# Side-chain replacements in an antibody Fv against an iron ABC transporter substrate-binding protein

The target is an iron ABC transporter substrate-binding protein from an unclassified Picosynechococcus.

Target sequence: MANITYVPANKDVIAADGANLREKALQNGVDLYTFGGKLMNCGGVGQCGTCIVEILEGMENLSPKTDFEERRLKRKPPTYRLACQTLAHGDVVVKTKP

Starting Fv, numbered sequentially along each chain: VH: QVQLQESGPGLVKPSETLSLTCTVSGFSYKFFLLHWVRQAPGKGLEWLGVITRSGMTNYNTPFTSRLTISVDTSKNQFSLKLSSVTAADTAVYYCARQFNGALLHWGQGTLVTVSS VL: EIVLTQSPDFQSVTPKEKVTITCRASQSVKLNLHWYQQKPDQSPKLLIKHASTLQSGIPSRFSGSGSGTDFTLTINSLEAEDAATYYCQQDFSSIWTFGQGTKLEIK

Folding the sequences together gives this model.
């Protein structure tokens, strides 16, 4: 089980091991997208790069970065992930719209 | 078992700063959202704000100019400071831990009286 | 700000009766509505989360229902120990609010 916390919305959810950060955010009313991202998101397939989040705590509990994440986030701090590409295997604190 | 305990002075003079500490024990994981809630004598519950263990805060709108919530992770302590207090700030102050969208663990509360 | 209005403010009740308390939100909070019990001189205690999910360790005579703007807490066959003040609370907004409370007393 994983406790996934989204900030600044201050939503936390209990999820099964391997839960997708994008899916859990949307299911719980957490807004992941900027204005442009809402118009251009890829539905979670990881090809558009609009679901960028910052991991504040629990980076060690996440699935490894995908090749697409490595390319899309090359110029971002190492704590940045794509929510649609990220699975939680333990507790994590996620900052949306960093 | 998770335990929360509020501490601080029970009497504060008007216009001064109310300062409280919440000490957290029995906590097995590092990640949590801690809230402050108050209750004036004979009145209902009023939400003040929340802090993450990493120090990110969100405050109830009337308190944004007077309220500071902070954390000292080395001591597992959370602090509340409320400046420029008046008699309207007399209340029992609770700290509480968020779990799955609700406040599951509560401290016993501490009464703070604002009086000359 | 989302205002939660409870009804009634106060109710004097007889043991074994069914008790219903309502909470109305000023705008939809979907299922983000929780119920707490507070006995005199005690901290609040979580009863129901997400409108209808009973918290572990809470007696089955407590139940919750509703969504959107209208929510109900039901105590089926009231016990004397249920004399308390009950609060609803929403976390749909980033600014949390509580209802004003409903006080139940035993006749």
């Amino acid at each position: 089980m994983a406790n996934i916390t989204y900030v600044p919305a201050n939503k936390d959810v209990i999820a099964a091991d391997g839960a997708n950060l994008r899916e859990k955010a949307l299911q719980n009313g957490v807004d992941l997208y900027t204005f442009g991202g809402k118009l251009m998101n890829c539905g979670g397939v990881g090809q558009c790069g609009t679901c960028i989040v910052e991991i504040l705590e629990g980076m060690e509990n996440l699935s490894p970065k995908t090749d697409f994440e490595e390319r899309r986030l090359k110029r971002k701090p190492p704590t940045y992930r794509l929510a649609c590409q990220t699975l939680a295997h333990g507790d994590v604190v996620v900052k949306t719209k960093p | 078992q998770v335990q929360l305990q509020e501490s601080g002075p029970g009497l504060v003079k008007p216009s001064e700063t109310l300062s409280l500490t919440c000490t957290v024990s029995g906590f097995s994981y590092k990640f949590f959202l801690l809230h402050w809630v108050r209750q004036a004598p004979g009145k209902g519950l009023e939400w003040l704000g929340v802090i993450t263990r990493s120090g990110m805060t969100n405050y109830n709108t009337p308190f944004t100019s007077r309220l500071t919530i902070s954390v000292d992770t080395s001591k597992n302590q959370f602090s509340l400071k409320l400046s420029s207090v008046t008699a309207a700030d007399t209340a029992v102050y609770y700290c509480a831990r968020q779990f799955n969208g609700a406040l599951l663990h509560w401290g016993q509360g501490t009464l703070v009286t604002v009086s000359s | 700000e989302i205002v939660l209005t409870q009804s009634p403010d106060f109710q004097s009740v007889t043991p074994k009766e069914k008790v219903t308390i309502t909470c109305r939100a000023s705008q939809s909070v979907k299922l983000n509505l929780h119920w707490y019990q507070q006995k005199p001189d005690q901290s609040p205690k979580l009863l129901i989360k997400h409108a209808s999910t009973l918290q572990s360790g809470i007696p089955s005579r407590f139940s919750g229902s509703g969504s959107g703007t209208d929510f109900t807490l039901t105590i089926n066959s009231l016990e004397a120990e249920d004399a308390a003040t009950y609060y609803c609370q929403q976390d749909f907004s980033s600014i949390w609010t509580f209802g004003q409370g409903t006080k139940l007393e035993i006749k």

All structures and binding effects described here are computed predictions, and none has been measured.

## Round 1: heavy F99R

Predicted affinity with heavy F99R declines from that of the parent, the best design so far. In CDR-H3, Phe99 rests against target Ile14, whereas the arginine variant cannot be placed reliably on the target. A flexible, charged side chain is probably a poor substitute for a ring beside this hydrophobic residue. The starting design remains the parent.

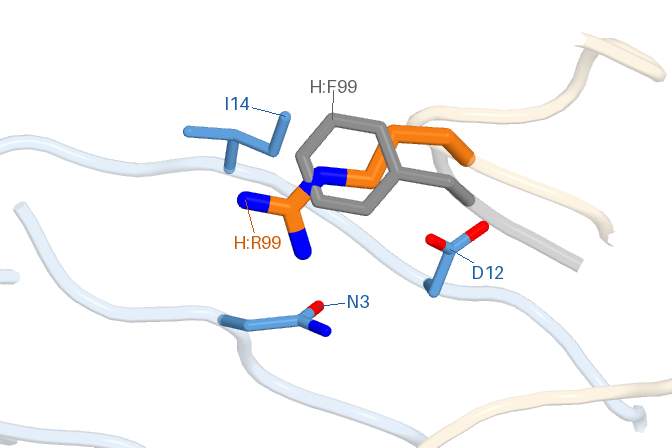
Heavy F99R, with the old side chain in gray, the new one in orange, and target Asn3, Asp12 and Ile14 in blue. The close-ups each come from a single predicted structure, whose polar contacts are dashed; the text goes by what most predictions agree on, which may be fewer bonds.

## Round 2: heavy F99Y, heavy G101N and light D91Y

Once heavy F99Y, heavy G101N and light D91Y are introduced, the Fv is predicted to become a much tighter binder. Heavy Tyr99 preserves the packing against target Ile14. Heavy Asn101 keeps glycine's backbone hydrogen bond to target Asp12, while its side chain bonds to that residue's backbone and lies against target Lys11. Light Tyr91 gives up the backbone hydrogen bond that aspartate made to Lys11 and only grazes it.

The added contacts of Asn101 are a plausible explanation, but the replacements arrive together, so none can take sole credit. All three pass into the new parent.

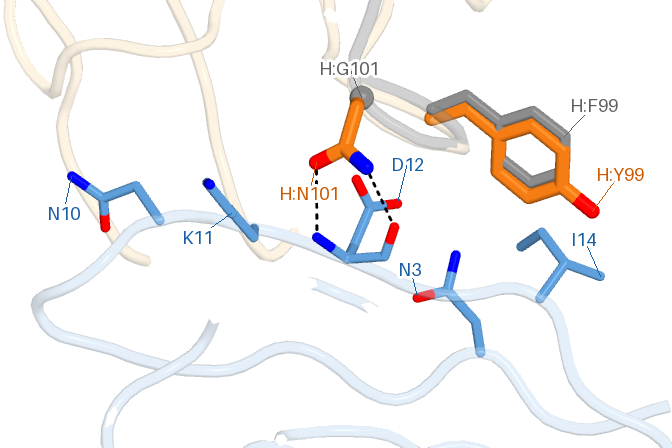
Heavy G101N and F99Y with target Asn3, Asn10, Lys11, Asp12 and Ile14.

## Round 3: heavy R97H, Y99D and N101Q

Heavy R97H, Y99D and N101Q leave the modelled hold on the target much looser than the parent's. His97 loses arginine's faint contact with target Asn3. Asp99 gives up the packing on target Ile14 and brings a negative charge near target Asp12. Gln101 retains the backbone hydrogen bond to Asp12 and reaches target Asn28, but its side chain no longer bonds to the Asp12 backbone.

Charge repulsion and the missing ring may both contribute, though their effects cannot be separated here. The parent is kept.

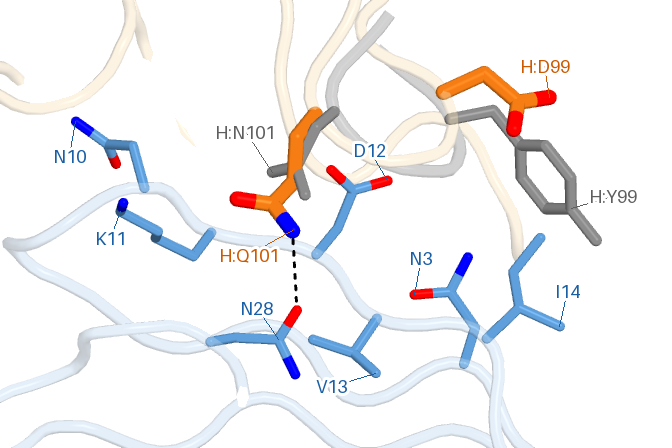
Heavy N101Q and Y99D with target residues including Lys11, Asp12, Ile14 and Asn28.

## Round 4: heavy Y99P

Heavy Y99P is flagged for a possible large loss of predicted affinity. Tyrosine's packing against target Ile14 gives way to a marginal contact with target Asp12. Proline also restricts the backbone, so it may distort CDR-H3 as well as removing the aromatic surface. Tyr99 stays.

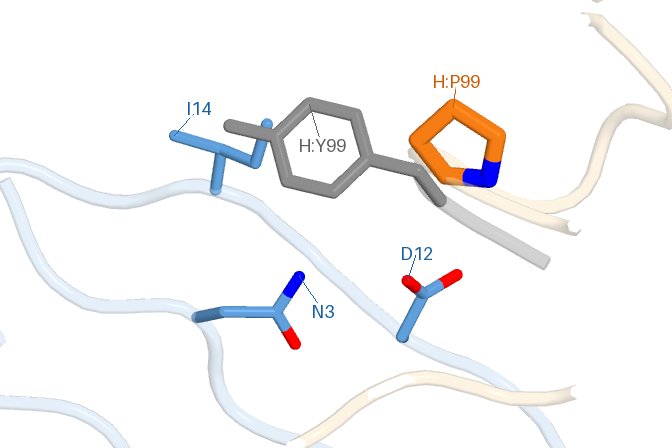
Heavy Y99P with target Asn3, Asp12 and Ile14.

## Round 5: light Y91R

Light Y91R makes predicted binding weaker. Where Tyr91 in CDR-L3 brushes target Lys11, Arg91 forms hydrogen bonds to the backbone of target Met1 and His89, with the Fv docked differently. These bonds belong to another arrangement, so they cannot be read as additions to the parent's interface. Tyr91 is retained.

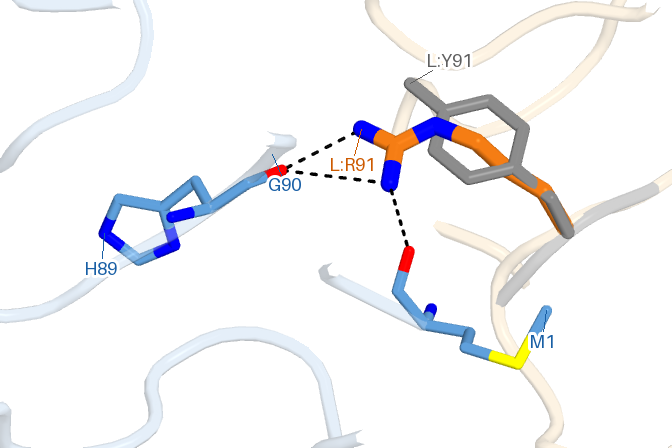
Light Y91R with target Met1, His89 and Gly90, the parent superimposed on the new pose.

## Round 6: heavy M56Y

Predicted affinity with heavy M56Y shows no real departure from the parent. Met56 in CDR-H2 lies against target Val7 and Pro8. Tyrosine keeps these contacts and extends to target Leu56 and Lys95, while light Ser94 gains contacts with target Ala9 and Asn10. The broader contact brings no evident benefit, and Met56 stays.

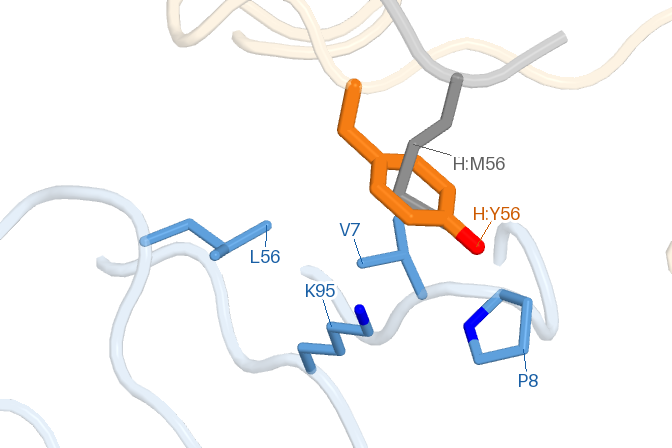
Heavy M56Y with target Val7, Pro8, Leu56 and Lys95.

## Round 7: heavy N100R

Once heavy N100R is introduced, the Fv is expected to be a weaker binder. Like asparagine, Arg100 hydrogen-bonds to target Asp12 through its backbone and touches target Ile14.

The differences lie elsewhere: heavy Arg53 loses its salt bridge to target Glu57, and heavy Tyr99 comes away from Ile14, although heavy Met56 and light Phe92 gain contacts. The longer side chain may shift how the Fv sits. The parent is unchanged.

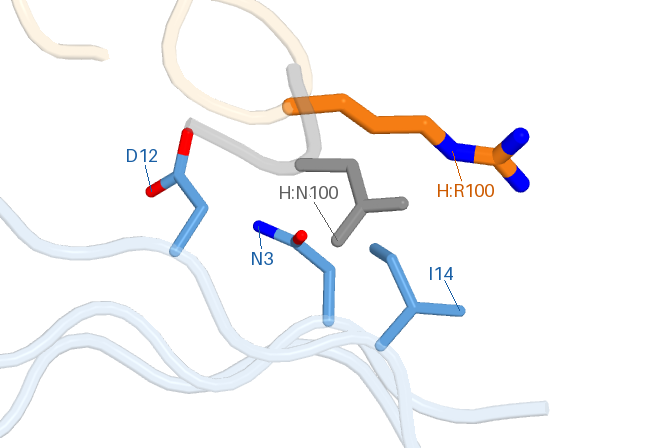
Heavy N100R with target Asn3, Asp12 and Ile14.

## Round 8: heavy Q98D, Y99N and N100F

Together, heavy Q98D, Y99N and N100F leave the predicted grip far looser than the parent's. In the parent, Gln98 hydrogen-bonds to target Asp12 and the backbone of target Asn10, while Tyr99 and Asn100 cover target Ile14. The variant has no dependable bound model. An acid near Asp12 and the loss of the ring at heavy position 99 are both plausible causes. None of these replacements is kept.

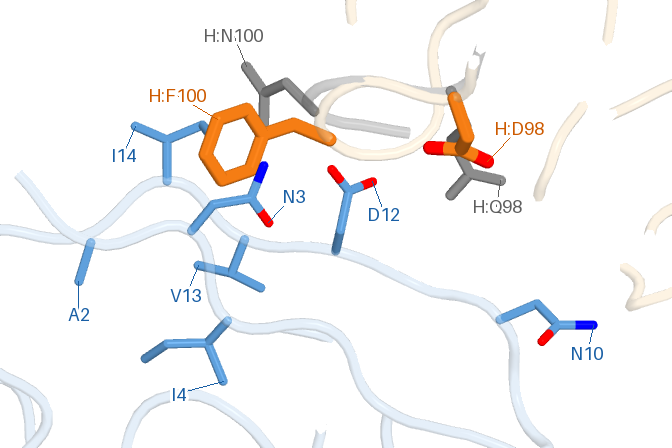
Heavy Q98D and N100F overlaid on the parent's pose, with target residues including Asn10, Asp12 and Ile14.

## Round 9: heavy L33N

The prediction flags heavy L33N as a possible large affinity loss. Leu33 in CDR-H1 sits against target Thr5 and Asn10, but with asparagine the docking becomes uncertain. The two side chains are similar in size, which suggests that leucine's nonpolar surface matters even beside polar residues. Leu33 remains.

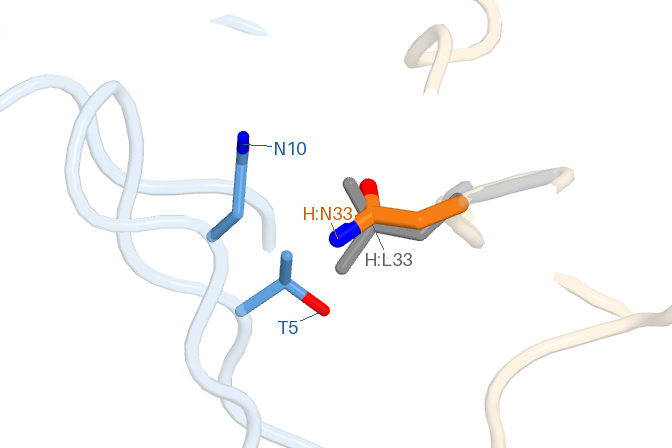
Heavy L33N overlaid on the parent's pose, with target Thr5 and Asn10.

## Round 10: heavy N101H

Heavy N101H makes computed binding much weaker. Asn101 engages target Asp12 through both backbone and side chain, whereas the histidine variant settles into no trustworthy arrangement. Histidine can form hydrogen bonds, but its ring probably cannot reproduce the geometry of the small amide. The parent stands.

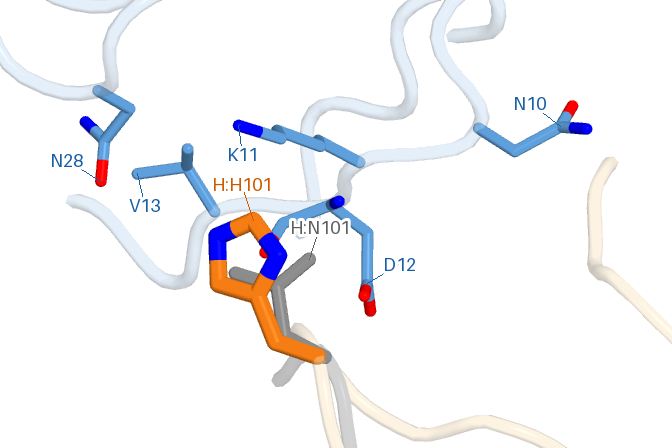
Heavy N101H overlaid on the parent's pose, with target residues including Lys11, Asp12 and Asn28.

## Round 11: heavy N101Y

Predicted affinity with heavy N101Y declines steeply from the parent. No reliable model shows what replaces asparagine's contacts with target Lys11 and Asp12. Taken with the histidine variant and the glutamine-containing one, this suggests that the site has little room for anything larger than asparagine, which stays.

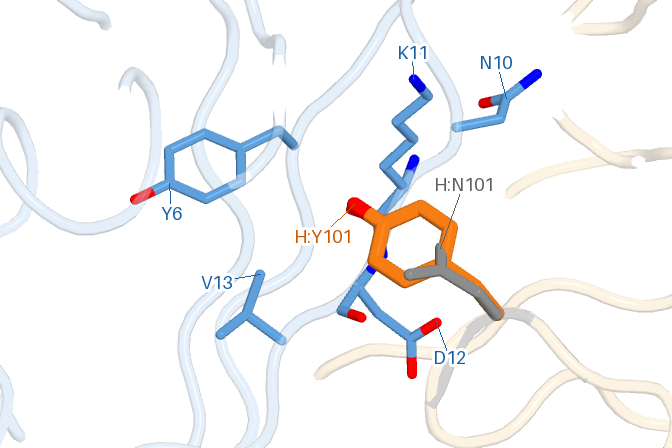
Heavy N101Y overlaid on the parent's pose, with target residues including Tyr6, Lys11 and Asp12.

## Round 12: light L31D

With light L31D introduced, the Fv becomes a tighter binder in the prediction. Neither leucine nor aspartate at this CDR-L1 position makes a persistent contact with the target, so the contacts do not explain the gain. Light Asp31 is carried into the new parent.

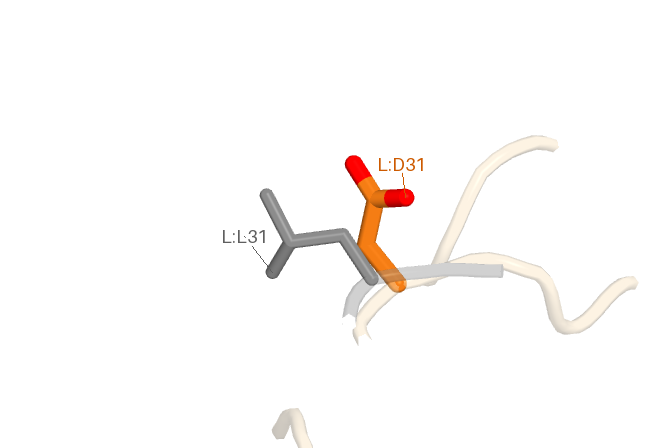
Light L31D, with no target residue near enough to be drawn.

## Round 13: heavy N100I

Heavy N100I leaves the modelled hold looser than the parent's. Ile100 keeps both the backbone hydrogen bond to target Asp12 and the packing against target Ile14, so the contacts offer no explanation. Since arginine also fares worse here, asparagine may better suit the shape of the loop. Asn100 is retained.

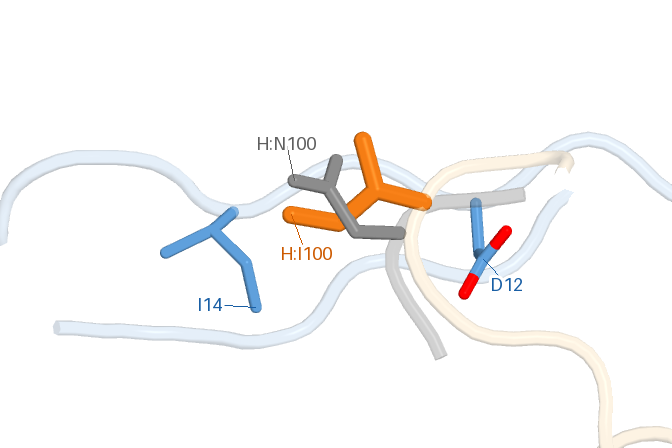
Heavy N100I with target Asp12 and Ile14.

## Round 14: heavy R53Y

Heavy R53Y is flagged for a possible gain in predicted affinity. Arg53 in CDR-H2 forms a salt bridge with target Glu57, which tyrosine only skims, so the contacts alone do not account for the result. Surface salt bridges often contribute little because both charges must shed water to pair, and that may apply here. Tyr53 joins the parent.

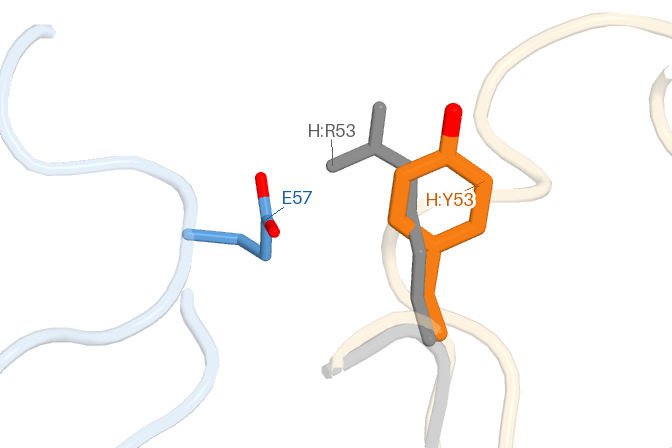
Heavy R53Y with target Glu57.

## Round 15: heavy S54K

Heavy S54K makes essentially no difference to predicted binding. Ser54 hardly reaches target Leu56, whereas lysine lies against it and forms a salt bridge with target Glu57. The cost of desolvating and ordering a flexible lysine may cancel the benefit. Ser54 stays.

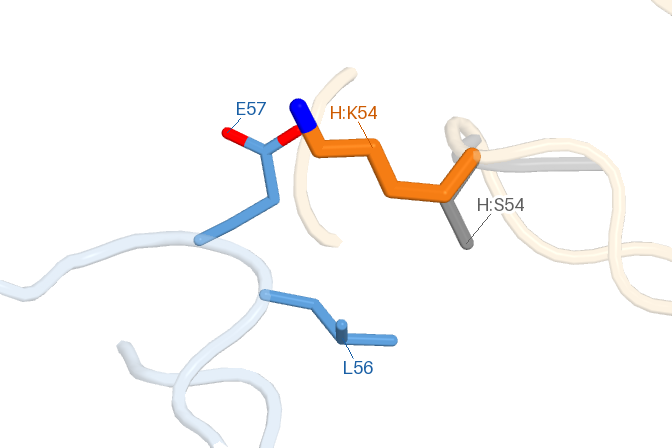
Heavy S54K with target Leu56 and Glu57.

## The final design

The best design is the parent established in round 14. It carries heavy R53Y, F99Y and G101N with light L31D and D91Y. Its predicted binding is far better than that of the starting Fv, and its interface is modelled with confidence.

Final sequence: VH: QVQLQESGPGLVKPSETLSLTCTVSGFSYKFFLLHWVRQAPGKGLEWLGVITYSGMTNYNTPFTSRLTISVDTSKNQFSLKLSSVTAADTAVYYCARQYNNALLHWGQGTLVTVSS VL: EIVLTQSPDFQSVTPKEKVTITCRASQSVKDNLHWYQQKPDQSPKLLIKHASTLQSGIPSRFSGSGSGTDFTLTINSLEAEDAATYYCQQYFSSIWTFGQGTKLEIK

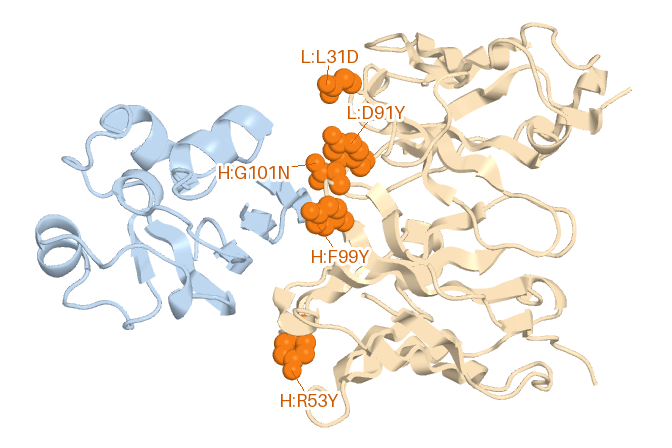
The final complex, with the target in pale blue, the Fv in pale orange and side chains that differ from the start as orange spheres.

## What this target wants from a binder

The predictions favor a CDR-H3 that hydrogen-bonds along the target strand around Asp12 and covers nearby Ile14. Heavy Gln98, Asn100 and Asn101 supply the hydrogen bonds, with asparagine preferred at both 100 and 101. Heavy position 99 appears to need an aromatic ring.

Around this core, the models favor nonpolar packing by heavy Leu33 against target Thr5 and Asn10. Heavy position 56 accepts methionine or tyrosine over target Val7 and Pro8. Heavy Phe31 covers a patch that includes target Val92 and Val93, heavy Thr52 meets target Val7, and heavy Lys30 pairs with target Glu60, although no round varies these three. Heavy Tyr53 and light Asp31 are favored despite little or no direct contact.

The predictions argue against charge or proline at heavy 99, arginine or isoleucine at heavy 100, bulky rings at heavy 101, asparagine at heavy 33 and arginine at light 91. They show no reward for a CDR-H2 salt bridge to target Glu57, and instead favor preserving the close fit around target Asp12 and Ile14.